# Mutating a minibinder against arsenate reductase

The target is arsenate reductase from Cytophagales.

Target sequence: MSLKIYGIKNCDTMKRAFQLLEEKGIAYELMDYKKNAPDSALLSSFAEKLGYDTLVNRKGSTFRQLSDAEKALMDSPSTGLPILLQKSSMIKRPIALFPDGSVVAGLDGLMEKVK

Starting binder sequence: QEFFGNEAESERRLRENKAAYRKVLRKYRRKRRAFRRKGGKDKRLAKELEQLKQDLYDLIDNIEMVRAKLREIRAAKQ

In silico complex, binder last:
């Protein structure tokens, strides 16, 4: 009982991830960023395993509403990770942490892993 | 049919996201009034307001995604 799905419960991409896992009968634990904010160690681990650029959701409204200066800060992990800690809507979702320690990001990566 | 079922599900999701948006917006406005009444200095309320603002942006993104999917479904049916 240890597949962990990180993200935001009220996101349509997450709802599709839940539907996929439930249809395949795969048990999982939701790690909702809105209920339990990620800490620096978790985000640093994700950045190490996935790459920092993969970790940043640039497609959503929270990123688009950043100032040009804030967007520039998101280009580097040293300045961007502190901002992700405060604005969890910009953290990539879903992120799946499997029992064997492997990590995949995004709905497409999850679908490939559990096919 | 799979395509027809996807359209009906997408329309339901659109209604649900819009209802959720209105609910979060009411909560945001209520908390913003409380924040202003406390002089704009309550750090817990400021953090709650920032989170609710992100929730509103997430719901806008959901609505936009569902609308784009509906356009694709309807175009494919032509």
């Amino acid at each position: 009982m240890s597949l962990k799905i990180y993200g935001i419960k009220n996101c349509d991409t997450m709802k599709r991830a839940f539907q996929l896992l439930e249809e395949k009968g795969i048990a999982y634990e939701l790690m909702d960023y809105k209920k339990n904010a990620p800490d620096s160690a978790l985000l640093s681990s994700f950045a190490e395993k996935l790459g920092y650029d993969t970790l940043v959701n640039r497609k959503g409204s929270t990123f688009r509403q950043l100032s040009d200066a804030e967007k520039a800060l998101m280009d580097s992990p040293s300045t961007g990770l502190p901002i992700l800690l405060q604005k969890s809507s910009m953290i990539k979702r879903p992120i799946a942490l499997f029992p064997d320690g492997s990590v995949v990001a995004g709905l497409d990566g999850l679908m490939e892993k559990v096919k | 049919q799979e395509f027809f079922g996807n359209e009906a599900e997408s329309e339901r999701r659109l209604r649900e996201n819009k209802a959720a948006y209105r609910k979060v917006l009411r909560k945001y406005r209520r908390k913003r009034r409380a924040f202003r009444r406390k002089g704009g200095k309550d750090k817990r309320l400021a953090k709650e307001l920032e989170q609710l603002k992100q929730d509103l942006y997430d719901l806008i993104d959901n609505i936009e995604m569902v609308r784009a999917k509906l356009r694709e479904i309807r175009a494919a049916k032509q």

All structures and mutational effects described here are computed predictions, not measurements.

## 1. Asp61→Asn + Asn62→His

In the starting binder, our first reference, Asp61 contacts target Gly60 and Ser61 and forms a salt bridge with Arg64. Binder Asn62 hydrogen-bonds to the target backbone at Asn10 and Asp12.

The variant shows a large predicted loss and cannot be placed reliably on the target. Removing the charge or crowding the backbone with histidine could be responsible.

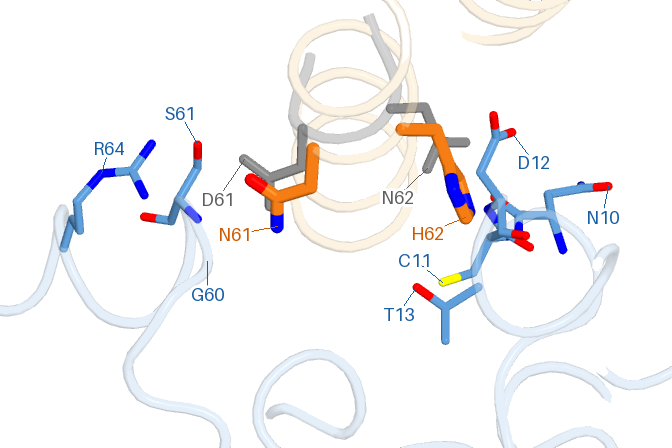
Asp61→Asn and Asn62→His on the reference pose, with old side chains gray, new ones orange and target residues, including Asn10, Asp12, Ser61 and Arg64, blue. The close-ups each come from a single predicted structure, whose polar contacts are dashed; the text counts only contacts that most of the models share.

## 2. Gln54→Thr + Asn62→Arg

Binder Gln54 hydrogen-bonds to the target backbone at Gln86, Ser88 and Ser89, as Asn62 does at target Asn10 and Asp12.

A large predicted loss follows, with no dependable binding geometry. Threonine may be too short for these bonds, or arginine too bulky.

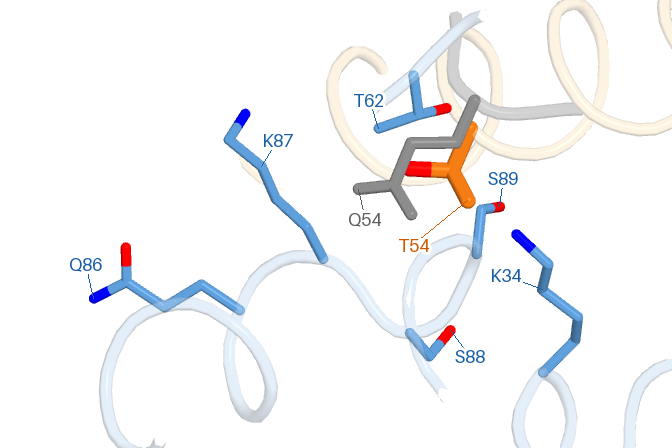
Gln54→Thr on the reference pose, beside target Gln86 through Ser89.

## 3. Glu9→Asp + Glu50→Arg + Asp61→Ile

Binder Glu9 has no consistent partner, while Glu50 and Asp61 pair with target Lys87 and Arg64, respectively.

The predicted loss is large, and the binder's placement becomes uncertain. Removing two acids that face basic residues is the likely cause.

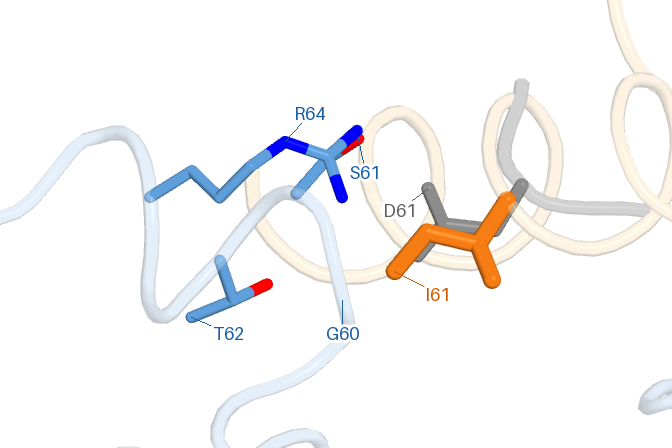
Asp61→Ile on the reference pose, near target Ser61 and Arg64.

## 4. Phe3→Tyr + Glu50→Asp

Binder Phe3, in the N-terminal loop, makes no lasting contact. Glu50, on helix 2, pairs with target Lys87.

A predicted gain makes this variant the reference. Tyr3 rests against target Arg16, and the shorter Asp50 keeps the salt bridge. Either mutation could account for the benefit.

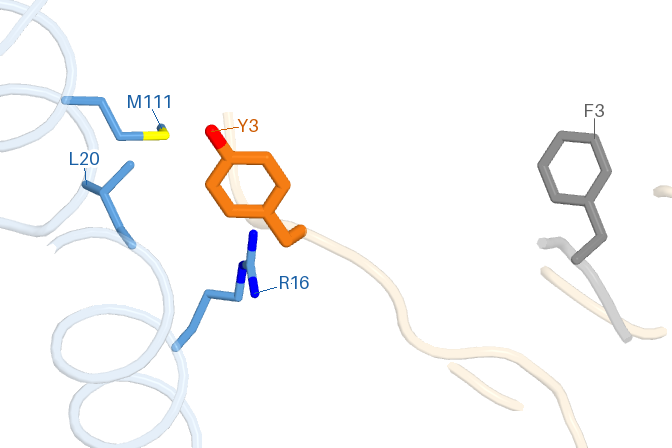
Phe3→Tyr near target Arg16, Leu20 and Met111, with the old binder overlaid on the new pose.

## 5. Tyr3→Gln + Gln54→Glu + Asn62→Leu

Binder Tyr3 touches target Arg16, while Gln54 and Asn62 bond to the target backbone.

The result is a large predicted loss, without a trustworthy pose. Glutamate and leucine side chains lack the amide's hydrogen-bond donor, which may matter more than their similar size.

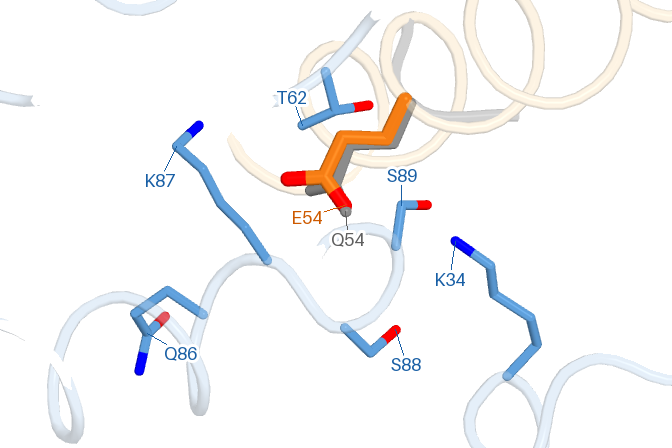
Gln54→Glu on the reference pose, beside target Gln86 through Ser89.

## 6. Gln1→Leu + Leu59→Thr + Asn62→Phe

Binder Gln1 grazes target Leu107, Asp108 and Met111. Binder Leu59 brushes target Asn10, whose backbone bonds to binder Asn62.

This combination brings a large predicted loss and no settled placement. Phenylalanine probably suits the polar site poorly, although its effect is not isolated.

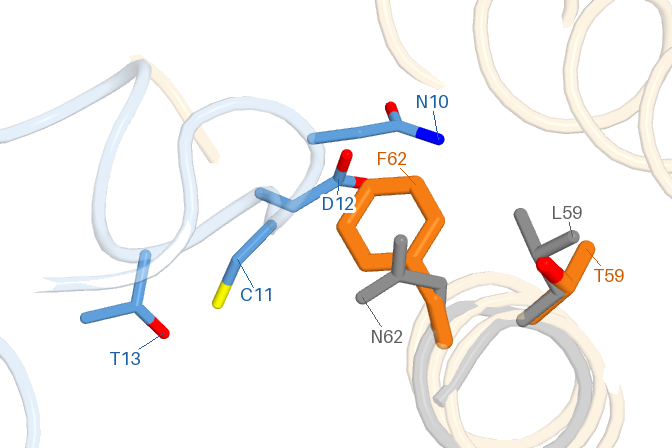
Leu59→Thr and Asn62→Phe on the reference pose, near target Asn10 through Thr13.

## 7. Tyr3→Arg + Tyr57→Gln

Binder Tyr3 meets target Arg16, and Tyr57 on helix 2 lies against target Ser61, Thr62 and Gln65.

There is a large predicted loss, and the complex is poorly defined. Glutamine may not replace the ring's broad packing surface, and Arg3 may repel target Arg16.

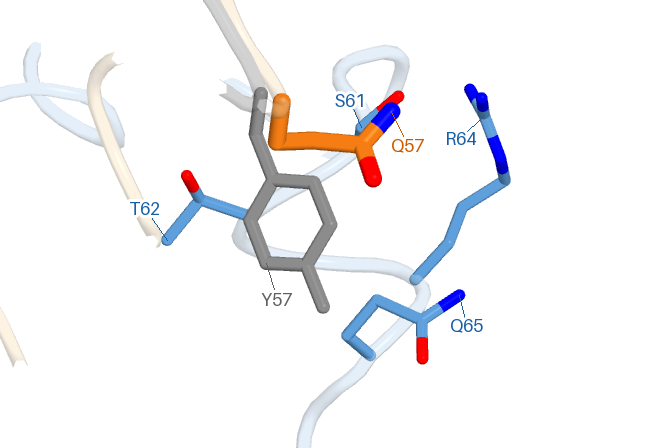
Tyr57→Gln on the reference pose, beside target Ser61, Thr62 and Gln65.

## 8. Glu2→Lys + Tyr3→Glu

In the binder's loop, Glu2 has no regular partner and Tyr3 touches target Arg16.

The prediction is essentially unchanged, so the reference stays. Neither new residue holds a contact, suggesting that the Tyr3 packing is dispensable.

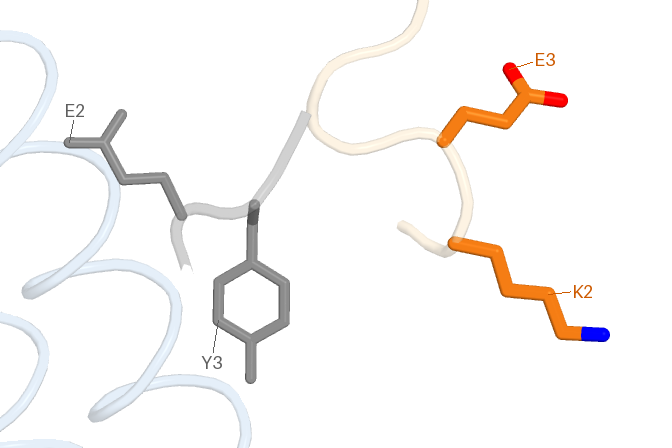
Glu2→Lys and Tyr3→Glu, with the old binder overlaid on the new pose and no target residue near enough to draw.

## 9. Glu2→Asp + Asn17→Tyr

Binder Glu2 makes no persistent contact, and Asn17 on helix 1 only just reaches target Asp12.

The pair yields a predicted gain and is carried forward. Tyr17 packs against target Asp12 and hydrogen-bonds to it and Lys15, while binder Asp2 remains unengaged. Tyrosine's longer reach is a plausible explanation, though it is not tested alone.

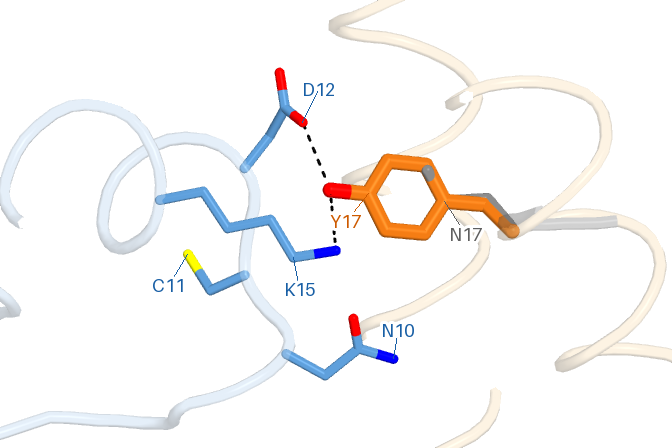
Asn17→Tyr beside target Asp12 and Lys15.

## 10. Tyr17→Lys + Asp61→His

Binder Tyr17 bonds to target Asp12 and Lys15, and Asp61 to target Ser61 and Arg64.

Replacing both gives a large predicted loss, with no credible pose. Histidine lacks the negative charge that complements target Arg64, and lysine may not reproduce the ring's packing.

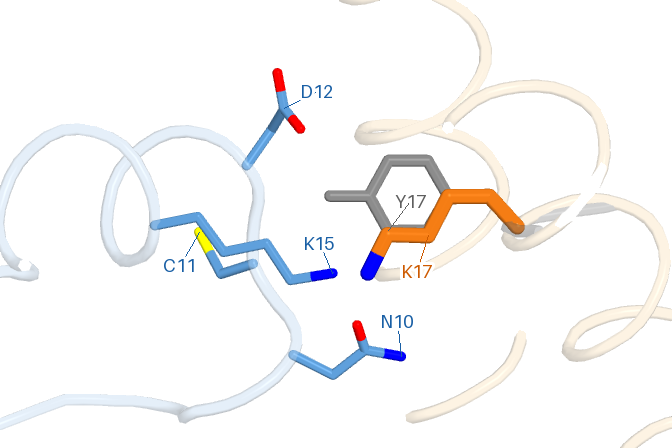
Tyr17→Lys on the reference pose, near target Asp12 and Lys15.

## 11. Tyr3→Arg + Gln51→Thr + Tyr57→Met

Binder Tyr3 now rests on target Gln19, Gln51 grazes target Lys34, and Tyr57 covers target Ser61, Thr62 and Gln65.

The outcome is a predicted loss. Met57 keeps all three packing partners, but Arg3 only brushes target Gln19 and Thr51 disengages. These small contact changes do not identify a cause.

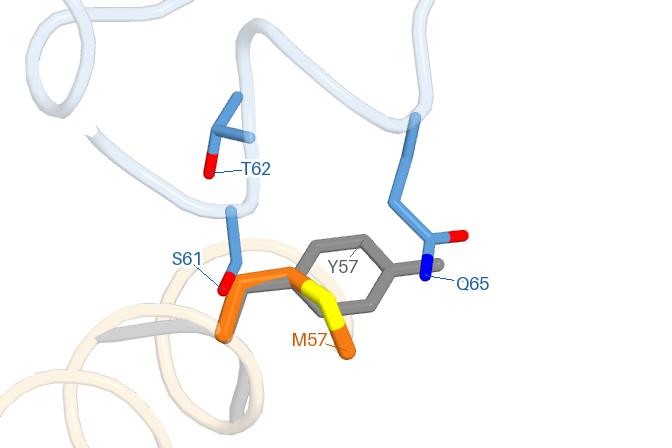
Tyr57→Met against target Ser61, Thr62 and Gln65.

## 12. Phe4→His + Glu16→Gln + Gln54→Tyr

Binder Phe4 packs against target Lys15, Arg16 and Gln19. Binder Glu16 has no stable partner, while Gln54 bonds to target Gln86, Ser88 and Ser89.

A large predicted loss results. Neither His4 nor Gln16 holds a contact, and Tyr54 meets target Thr62 and Lys87 without the former hydrogen bonds. Salt bridges from binder Asp50 and Asp58 to target Lys87 and Arg93 also vanish, suggesting that the disruption spreads.

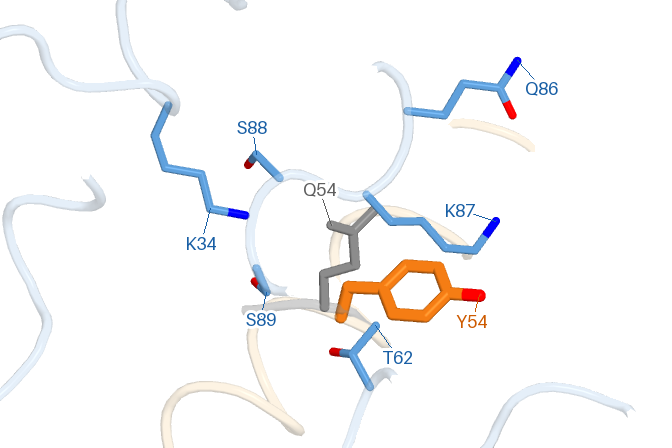
Gln54→Tyr among target Thr62, Lys87 and Ser89.

## 13. Gly5→Asp + Ala20→Ser + Glu64→Met

These binder residues lie in the loop, helix 1 and helix 2, respectively, and none consistently touches the target.

The variant earns a predicted gain and becomes the reference. Asp5 forms a salt bridge with target Arg16, while Ser20 and Met64 stay unengaged. The added pair may explain the gain, even though binder Arg13 now brings a like charge near that arginine.

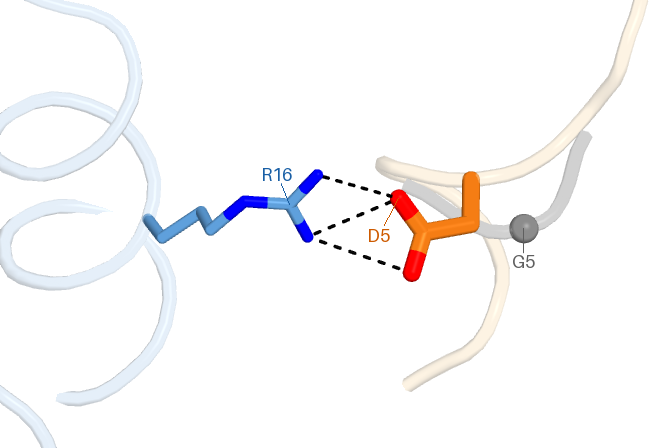
Gly5→Asp beside target Arg16.

## 14. Asp50→Asn + Asn62→Glu + Val66→Lys

Binder Asp50 pairs with target Lys87, Asn62 bonds to the backbone of target Asn10 and Asp12, and Val66 skims the latter.

Together the mutations produce a predicted loss. Asn50 holds target Lys87 by a hydrogen bond only. Glu62 loses the bond to target Asn10 and puts negative charge beside target Asp12, and binder Asp58 loses target Arg93. A new salt bridge from Lys66 to target Asp12 apparently cannot compensate.

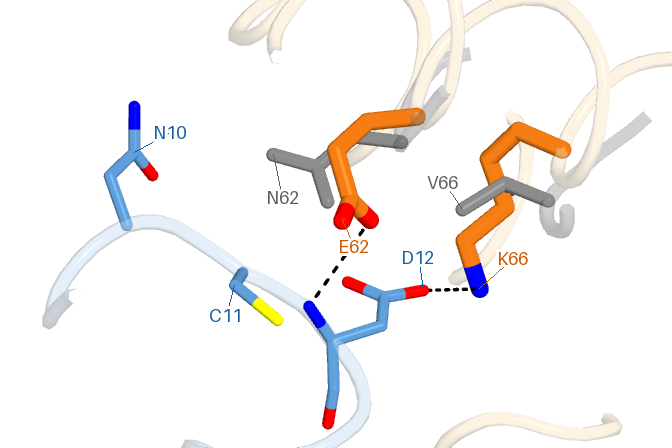
Asn62→Glu and Val66→Lys near target Asn10, Cys11 and Asp12.

## 15. Asp55→Ala + Asp58→Tyr

Both binder aspartates pair with target Lys34, and Asp58 also engages target Arg93 and Ser89.

The predicted loss is large. The binder adopts a different pose, with Ala55 grazing target Ala69 and Tyr58 grazing target Pro82. The acids probably help set its orientation.

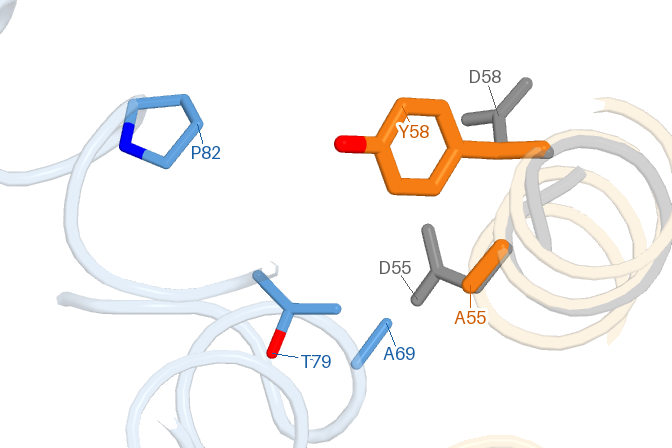
Asp55→Ala and Asp58→Tyr near target Ala69, Thr79 and Pro82, with the old binder overlaid on the new pose.

## 16. Gln51→Asn + Met65→Gln

On helix 2, binder Gln51 lightly touches target Lys34, and Met65 skims target Asp12 and Thr13.

This variant registers a predicted loss. Binder Asn51 and Gln65 brush target Gln86 and Asp12, respectively, while binder Tyr17 and Lys47 add hydrogen bonds. The contacts do not explain the loss.

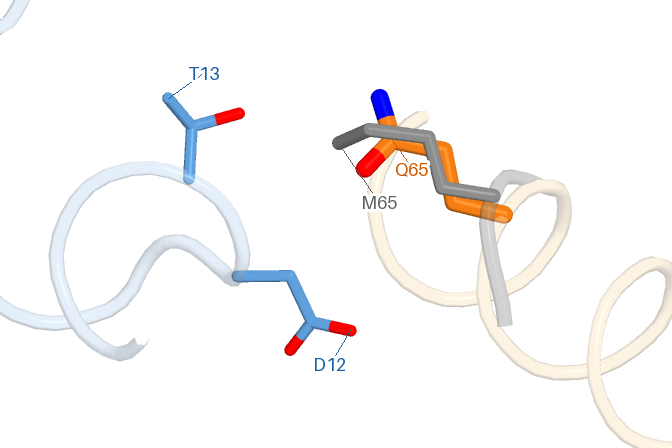
Met65→Gln beside target Asp12 and Thr13.

## 17. Lys53→Glu + Asn62→Glu + Lys69→Gln

Binder Lys53 has no fixed partner, Asn62 bonds to target Asn10 and Asp12, and Lys69 grazes target Arg16.

The combination causes a large predicted loss. Glu62 again sits by the like charge of target Asp12, and binder Asp5 and Asp58 lose their bridges to target Arg16 and Arg93. Glu53 and Gln69 add no contacts. As in variant 14, repulsion at position 62 may contribute.

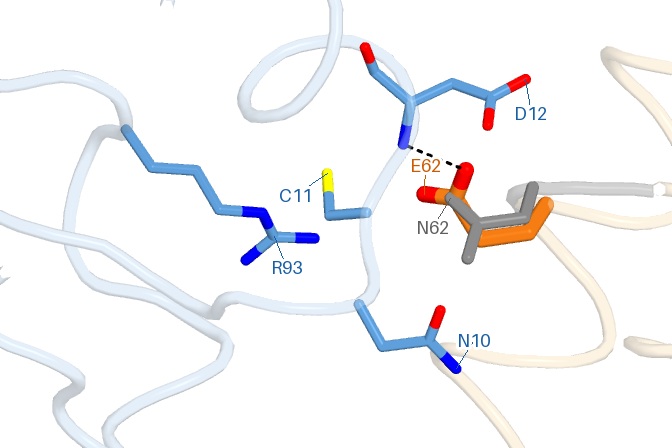
Asn62→Glu near target Asn10, Cys11, Asp12 and Arg93.

## What the target wants

Variant 13 is the best design, a large predicted gain over the start. It carries Glu2→Asp + Phe3→Tyr + Gly5→Asp + Asn17→Tyr + Ala20→Ser + Glu50→Asp + Glu64→Met.

Final binder sequence: QDYFDNEAESERRLREYKASYRKVLRKYRRKRRAFRRKGGKDKRLAKELDQLKQDLYDLIDNIMMVRAKLREIRAAKQ

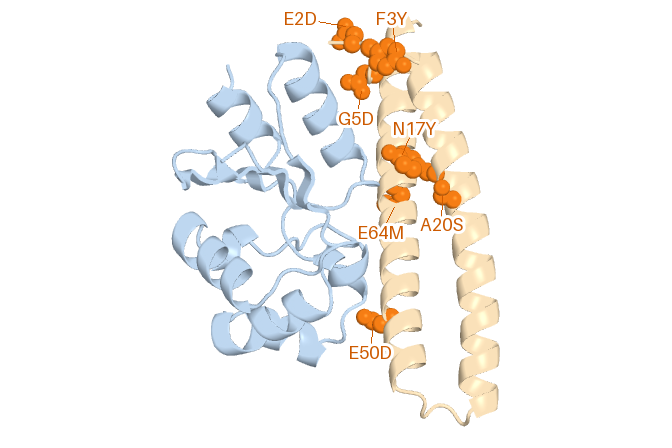
The final complex, with the target pale blue, the binder pale orange and side chains that differ from the start as orange spheres.

The predictions favor an acidic face on binder helix 2, with Asp50 facing target Lys87, Asp55 and Asp58 sharing target Lys34, Asp58 also reaching target Arg93, and Asp61 meeting target Arg64. Along the same helix, they favor the neutral amides Gln54 and Asn62 for bonding to the target backbone, and Tyr57 for packing.

Beyond this core, the preferred binder uses aromatic Phe4 and Tyr17 around target Asp12, pairs Arg13 with that aspartate, and offers Asp5 to target Arg16. Because every variant combines mutations, these individual roles remain inferences.

The predictions disfavor stripping the helix 2 acids, replacing Gln54, or putting a bulky, hydrophobic or acidic residue at position 62. Each predicted gain preserves the core's chemistry while adding a contact from the loop or helix 1.